Antibody variants against an Acetobacter ArsR family regulator

The target is an ArsR family transcriptional regulator from Acetobacter, or possibly one domain of it.

Target sequence: MSPATEIAADRRRKVLDALAQMRDGLLGEDLILRVVCDMGRDTDRTILRADLEFLQQHGCVRIEKLEKAGGELWLVKLTDDGLLAAQGHLRVSGVARRTVG

Starting antibody Fv: VH: QVQLQQSGPRLVRPSQTLSLTCAISGDSITSDIIFWSWIRQSPSRGLEWLGRTLYHDEGANDYAVSVKSRITVNPDTSRNQFTLQLNSVTPEDTALYYCARSDWPTSPDSPGDFDYWGQGTLVTVSS VL: QSALTQPASVSGSPGQSITISCTGTSSDGVIYYYFNWYQQHPDKAPKVLLYENSFRASGVSSRFSGSKSGNTASLTISGLQAEDQADYHCSSQDNSNQRVFGGGTKLTVL

Co-folded model of the target and the binder:
């Protein structure tokens, strides 16, 4: 597995971890971006949006896109499968594994 | 208990604006995690989602492409309700109109779209 | 034409199982992520049965189950009962963030 593939898989794990830390599970992308960066992975809005689309395609998140002044608002929710993946109870291809704590 | 009560005229002439109101009890229009939608149903087209509003910052909206140029969904915080305005109606806009709630992102067991519905308002567009 | 294709009608006898399909009418690049199913009795608003392809809404009998393969979702009703006679609608969200419904299926319990 290439280093780039492993870096992307780890970055996506951190997105799931960020979502799972929040009790309501619905986060705006600006907060997700800040939390992932604080976990030690360089990312930006473009990379984050690609990771979110990947996670939605794999059944882990649901993205709500709305129009507002200045562009699109993206709101993100863990699905039930996304929560299982965050807890380590479900393996997802392209997302780094987390041991059940 | 969340309840949605609809009101509005049942007959609208072509080219006019269709206006409907959905009054909310048991919840608040100002929630920044609850979406409020309009959906319509006709024999020829079935169910059609028209659009929604989320009370957030400056307001956020999302509309179906088919009606985007003619639709507005507005919250009314003083009356805890939201409205549908559909401009320039034609007979093809004749339908049973519903308002509906989406509880998003809520508890793990929440279905999201659409956990509460209004009673429905049959609107006829004809001369 | 609905973006999601359902059979216009299906029928079954009490105690039998039936399956209702819901297929996204593909053009290149259209992907449907999550399917919901709704039950609608005459003169009533729809009620959500299943969400996110297969999860049952609160209070929904385990006789209702769902699955997804590609752009096709299936609702299965086992142990048919007379009160299952209703219209059934599927819905989904596509990769352009549009919410769409199927045309609906009338289930007759004979």
């Amino acid at each position: 597995m290439s280093p780039a593939t492993e870096i992307a898989a780890d970055r996506r794990r951190k997105v799931l971890d960020a979502l799972a830390q929040m009790r309501d599970g619905l986060l705006g992308e600006d907060l997700i971006l800040r939390v992932v960066c604080d976990m030690g992975r360089d990312t930006d809005r473009t990379i984050l949006r690609a990771d979110l689309e990947f996670l939605q395609q794999h059944g882990c998140v649901r993205i709500e896109k709305l129009e507002k002044a200045g562009g699109e608002l993206w709101l993100v929710k863990l699905t039930d499968d996304g929560l299982l993946a965050a807890q380590g109870h479900l393996r997802v291809s392209g997302v780094a594994r987390r041991t059940v704590g | 208990q969340v309840q949605l009560q609809q009101s509005g005229p049942r007959l609208v002439r072509p080219s006019q604006t269709l206006s409907l109101t959905c009054a909310i009890s048991g919840d608040s229009i100002t929630s920044d995690i609850i979406f409020w939608s309009w959906i319509r149903q006709s024999p020829s087209r079935g169910l059609e989602w028209l659009g929604r509003t989320l009370y957030h910052d400056e307001g956020a909206n999302d509309y179906a492409v088919s009606v985007k140029s003619r639709i507005t969904v507005n919250p009314d915080t003083s009356r805890n309700q939201f409205t549908l305005q559909l401009n320039s109606v034609t007979p093809e806009d004749t339908a049973l109109y519903y308002c509906a709630r989406s509880d998003w992102p809520t508890s793990p067991d929440s279905p999201g779209d659409f956990d509460y519905w209004g009673q429905g308002t049959l609107v006829t567009v004809s001369s | 034409q609905s973006a999601l294709t359902q059979p216009a009608s299906v029928s079954g006898s009490p105690g039998q199982s039936i399956t209702i399909s819901c297929t996204g009418t593909s053009s290149d690049g259209v992907i449907y992520y999550y399917f919901n199913w709704y039950q609608q009795h005459p003169d009533k608003a729809p009620k959500v049965l299943l969400y996110e392809n297969s999860f049952r809404a609160s209070g929904v009998s385990s006789r209702f189950s769902g699955s997804k393969s590609g752009n096709t979702a299936s609702l299965t009703i086992s142990g048919l009962q007379a009160e299952d006679q209703a219209d059934y609608h599927c819905s989904s969200q596509d990769n352009s963030n549009q919410r769409v419904f199927g045309g609906g299926t009338k289930l007759t319990v004979l």

The site lies mainly on strands, where the hydrophobic L26, L66, L73 and L75 accompany the charged R62, E64 and K77. Antibody residues are marked HC (heavy chain) or LC (light chain) and numbered sequentially along each chain; unmarked residues are the target's. All structures and binding effects here are computed, and none has been checked by experiment. The starting antibody is the first working design.

1. Q: What does LC Y33A do in CDR-L1? A: It ranks worse. The tyrosine rests against the helical Q56 and Q57, whereas the mutant has no reliable modeled placement. Alanine is probably too short to cover that surface.

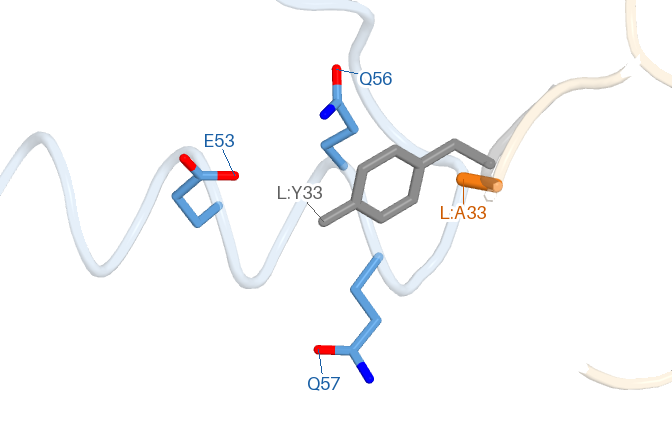
LC Y33A near E53, Q56 and Q57, with the old side chain gray, the new one orange and target residues blue. Each close-up shows one of several predicted models, with close polar atoms joined by dashes; the text follows the consensus of the predictions, so the two can differ.

2. Q: How does HC W104S in CDR-H3 fare? A: Predicted affinity is lower. Tryptophan spans L26, R62, E64 and K77, packing that a small, polar serine is unlikely to replace. The mutant's binding geometry is uncertain.

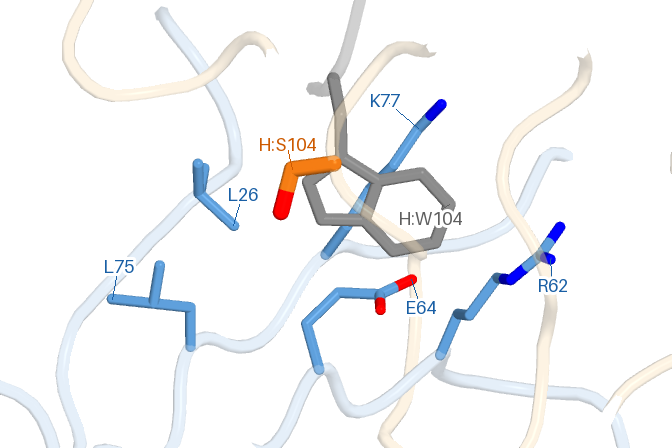
HC W104S overlaid on the earlier pose, with L26, R62, E64 and K77.

3. Q: What follows from HC E58P in CDR-H2? A: It underperforms in silico. Glutamate only grazes A69, so contacts do not explain why the mutant lacks a dependable pose. Proline may constrain the loop unfavorably.

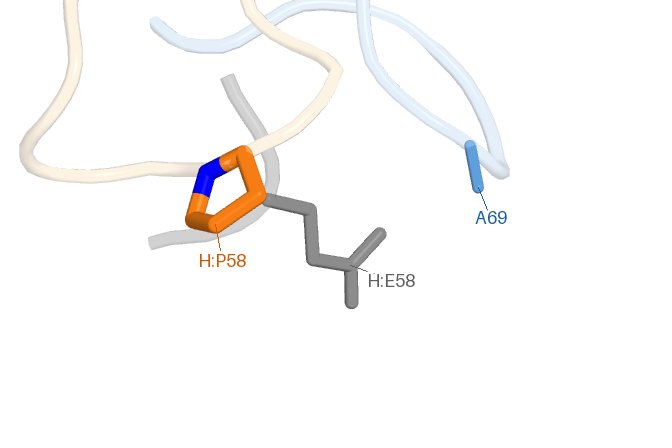
HC E58P beside A69.

4. Q: How does HC W104F/P105R in CDR-H3 compare? A: It ranks far better and becomes the working design. Phenylalanine keeps L26, E64 and K77, trading R62 for L75 and V76. Arginine only brushes L26 and K77, where proline packed against K77. R62 gains contact with LC E52 but loses its hydrogen bond to LC Q93. The smaller ring may fit the hydrophobic patch better, though neither substitution is tested alone.

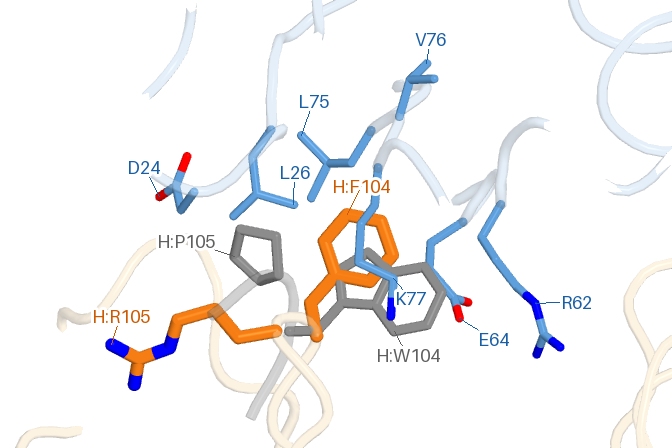
HC W104F/P105R with D24, L26, R62, E64, L75, V76 and K77.

5. Q: What about the charge reversal LC R99E in CDR-L3? A: Predicted affinity is much lower. Arginine forms a salt bridge with E64, which glutamate would probably repel. No trustworthy pose emerges.

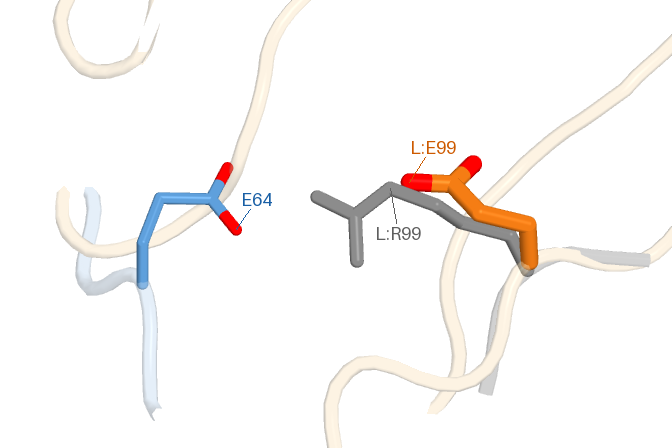
LC R99E overlaid on the earlier pose, beside E64.

6. Q: Where does HC I33F in CDR-H1 rank? A: It ranks better and is carried forward. Phenylalanine retains isoleucine's contact with L26 and also reaches L75, plausibly burying more hydrophobic surface. HC R105 gains a salt bridge to D24, while LC E52 stops packing against R62.

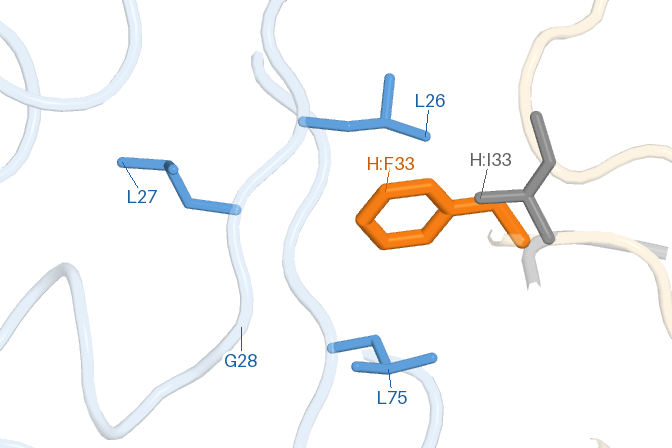
HC I33F with L26, L27, G28 and L75.

7. Q: What happens when LC Y34F removes a hydroxyl from CDR-L1? A: It is expected to hurt greatly. The ring keeps R62 and adds G59, V61 and T79, but heavy-chain contacts with L66, L73 and L75 disappear. The light chain's gains may come at the expense of more valuable leucine packing.

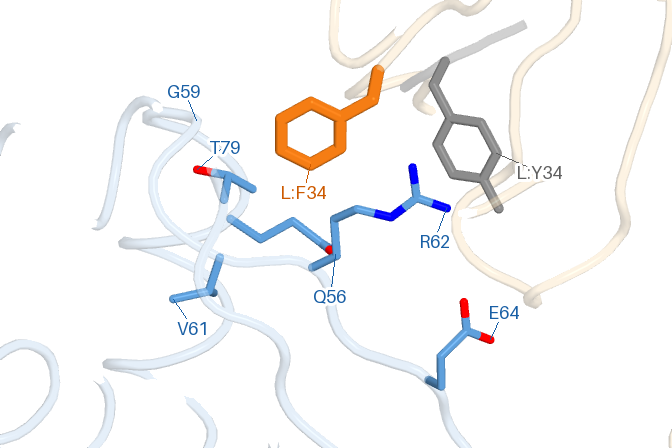
LC Y34F with target G59, V61, R62 and T79.

8. Q: How does HC R52K/F104E, spanning CDR-H2 and CDR-H3, perform? A: It ranks far worse. Lysine loses arginine's salt bridge to E64 and contact with L66. The antibody sits differently, with glutamate at M22 and R23 instead of phenylalanine's patch around L26 and L75. Either substitution could be responsible.

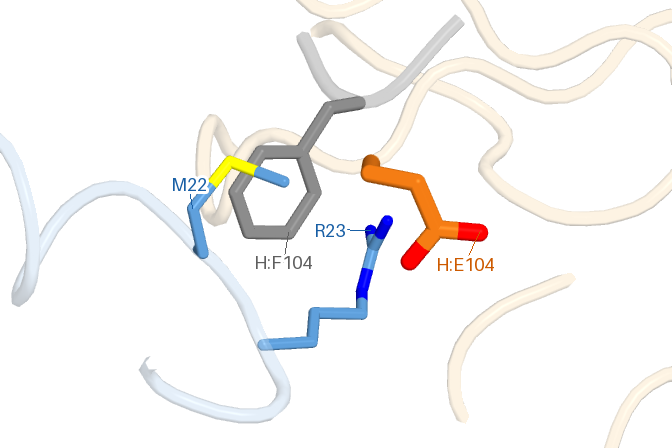
HC F104E near M22 and R23, with the old binder overlaid on the new pose.

9. Q: What does adding a hydroxyl through HC F35Y do in CDR-H1? A: Predicted affinity falls sharply. The ring keeps E64 and L66 but loses L75. Two other contacts with L66 also vanish, as does the backbone hydrogen bond between HC N61 and E67. Despite new light-chain contacts, the hydroxyl seems to disturb a close fit.

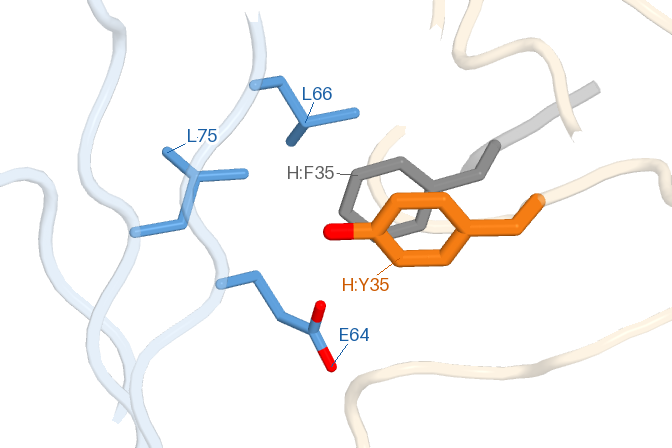
HC F35Y with E64, L66 and L75.

10. Q: What comes of changing both CDR3 loops with HC R105W/LC R99N? A: The mutant underperforms badly in silico. The arginines' salt bridges to D24 and E64 are gone: tryptophan lies against K77, and asparagine finds no lasting partner. Lost charge pairing is a likely cause, but the two effects cannot be separated.

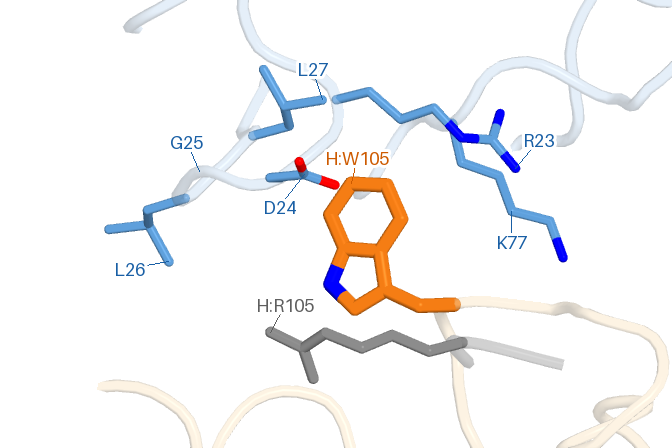
HC R105W with D24, L26 and K77.

11. Q: How does LC Q93F in CDR-L3 fare? A: It ranks far worse. Glutamine hydrogen-bonds to the I63 backbone, which a phenyl ring cannot do. That loss or the added bulk may explain why the mutant cannot be placed reliably.

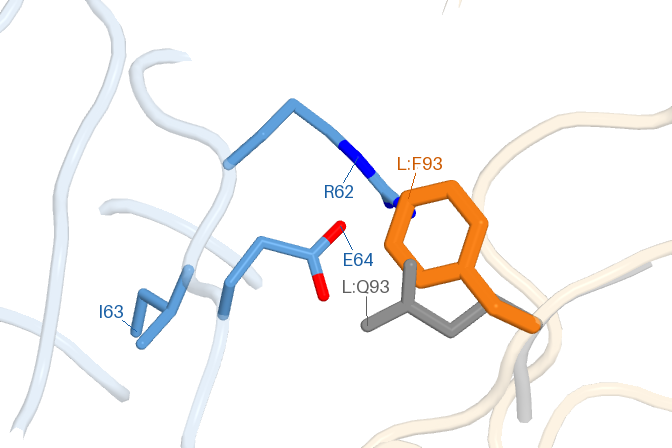
LC Q93F overlaid on the earlier pose, with R62, I63 and E64.

12. Q: And LC N97D, in the same loop? A: Predicted affinity is much lower. Asparagine lies against K65 and hydrogen-bonds to its backbone, while the mutant's pose is unresolved. Aspartate is similar in size, so its charge or lack of a hydrogen-bond donor probably matters.

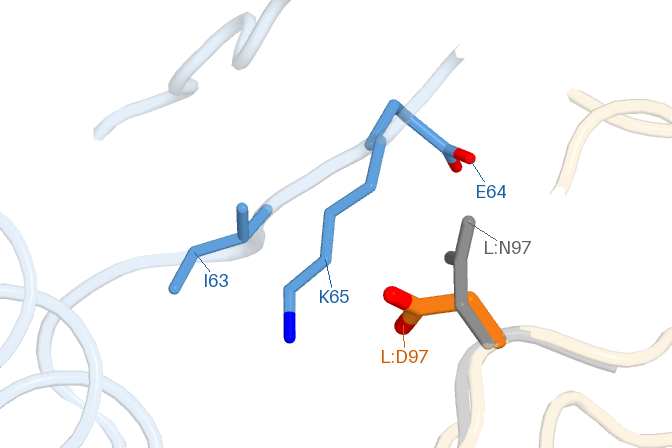
LC N97D overlaid on the earlier pose, with I63, E64 and K65.

13. Q: What is the effect of LC Y34Q in CDR-L1? A: It is expected to hurt substantially. Glutamine still touches R62, but the heavy chain loses contacts with L66 and L75 and a salt bridge to target K68. As with LC Y34F, the cost may arise elsewhere in the interface.

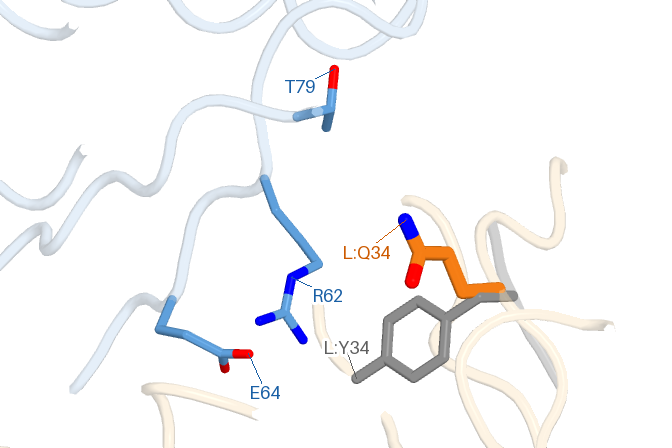
LC Y34Q with R62, E64 and T79.

14. Q: How does HC G59W in CDR-H2 compare? A: It outperforms the working design in silico and replaces it. Like glycine, tryptophan only skims target E67 and K68, so direct contacts offer no explanation. The loop may settle differently: HC H56 gains L75 and HC A60 gains L73, while HC L54 loses L66.

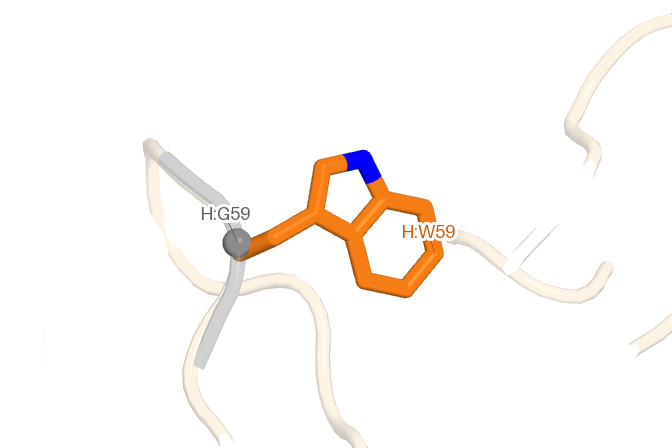
HC G59W, with no target residue close enough to draw.

15. Q: What does LC Y34D do in CDR-L1? A: Predicted affinity is about unchanged, and the tyrosine stays. Aspartate replaces packing against R62 with a salt bridge, while LC E52 loses its own bridge to R62. The new pairing, unavailable to phenylalanine or glutamine, may offset the loss of tyrosine.

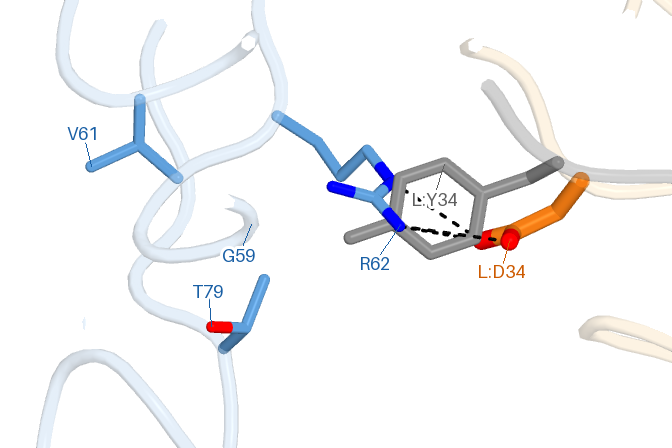
LC Y34D with target G59, V61, R62 and T79.

16. Q: Where does LC E52Y in CDR-L2 rank? A: It ranks far worse. In the working design, glutamate forms salt bridges with both R62 and K77; tyrosine offers only a hydrogen bond to R62. HC F104 also loses some packing, and HC R105 its bridge to D24. This basic pair appears to favor an acidic partner.

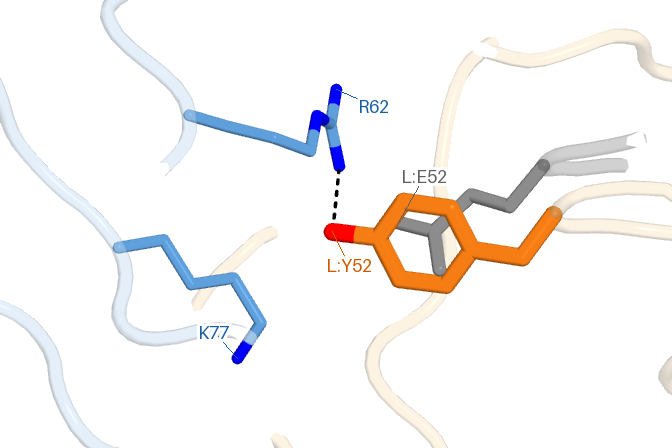
LC E52Y with R62 and K77.

17. Q: How does HC E58D/F104M, in CDR-H2 and CDR-H3, perform? A: It ranks about level and is not kept. The shorter aspartate loses glutamate's salt bridge to target K68, while methionine preserves all of phenylalanine's packing except against R62. A flexible hydrophobic side chain apparently can replace the ring, at least in this combination.

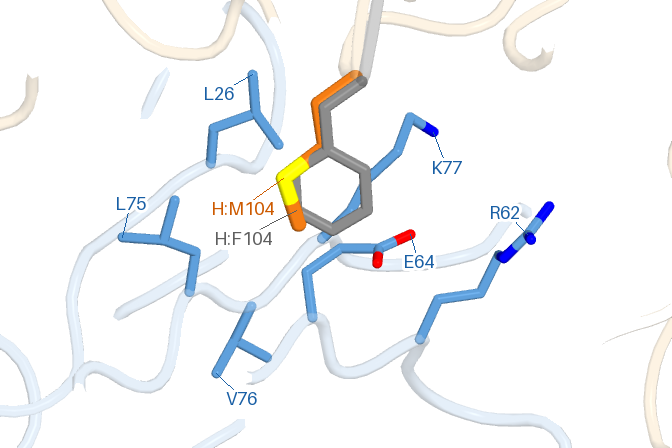
HC F104M with L26, R62, E64, L75, V76 and K77.

18. Q: What results from LC Y33H/Q93D, in CDR-L1 and CDR-L3? A: Predicted affinity stays similar, and the working design stands. Histidine gives up tyrosine's contacts with Q56 and Q57, while aspartate exchanges the hydrogen bond to the I63 backbone for a salt bridge to R62. LC N97 gains contacts with I63 and E64, so gains and losses may cancel.

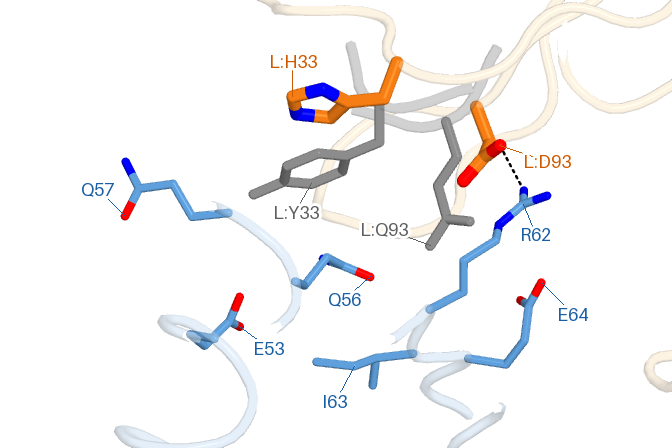
LC Y33H/Q93D with Q56, Q57, R62, I63 and E64.

The best design overall is mutant 14, which carries HC I33F/G59W/W104F/P105R with the original light chain. It ranks far better than the start, and its interface is predicted with confidence.

Final sequence: VH: QVQLQQSGPRLVRPSQTLSLTCAISGDSITSDFIFWSWIRQSPSRGLEWLGRTLYHDEWANDYAVSVKSRITVNPDTSRNQFTLQLNSVTPEDTALYYCARSDFRTSPDSPGDFDYWGQGTLVTVSS VL: QSALTQPASVSGSPGQSITISCTGTSSDGVIYYYFNWYQQHPDKAPKVLLYENSFRASGVSSRFSGSKSGNTASLTISGLQAEDQADYHCSSQDNSNQRVFGGGTKLTVL

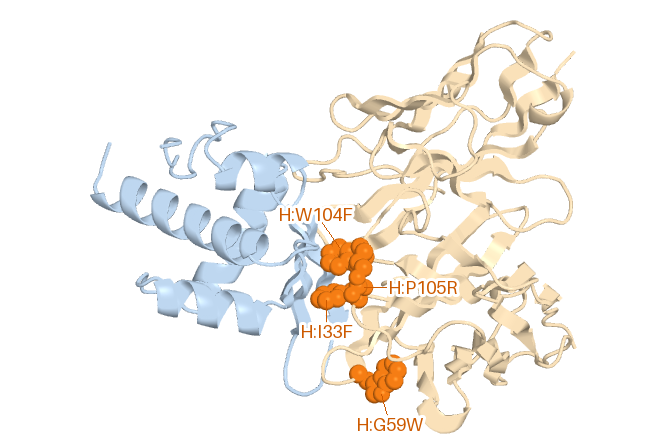
The final complex, with the target pale blue, the antibody pale orange and side chains that differ from the start as orange spheres.

The predictions favor hydrophobic cover for the target's strand leucines, with phenylalanine at HC 33, HC 35 and HC 104; methionine may also serve at the last. Tryptophan at HC 59 is expected to help, perhaps indirectly.

Around that core, they favor complementary charges: HC R52 and LC R99 for E64, LC E52 for R62 and K77, and HC R105 for D24. The amides of LC Q93 and LC N97 suit the backbone at I63 and K65. Tyrosines suit LC 33 and LC 34, although aspartate at LC 34 and the LC Y33H/Q93D pair are tolerated.

The models argue against small or acidic residues at HC 104, alanine at LC 33, proline at HC 58, phenylalanine at LC 93, and removing the charge partners of E64, R62 or K77. Even substitutions as conservative as HC F35Y, LC Y34F and LC N97D carry large predicted costs.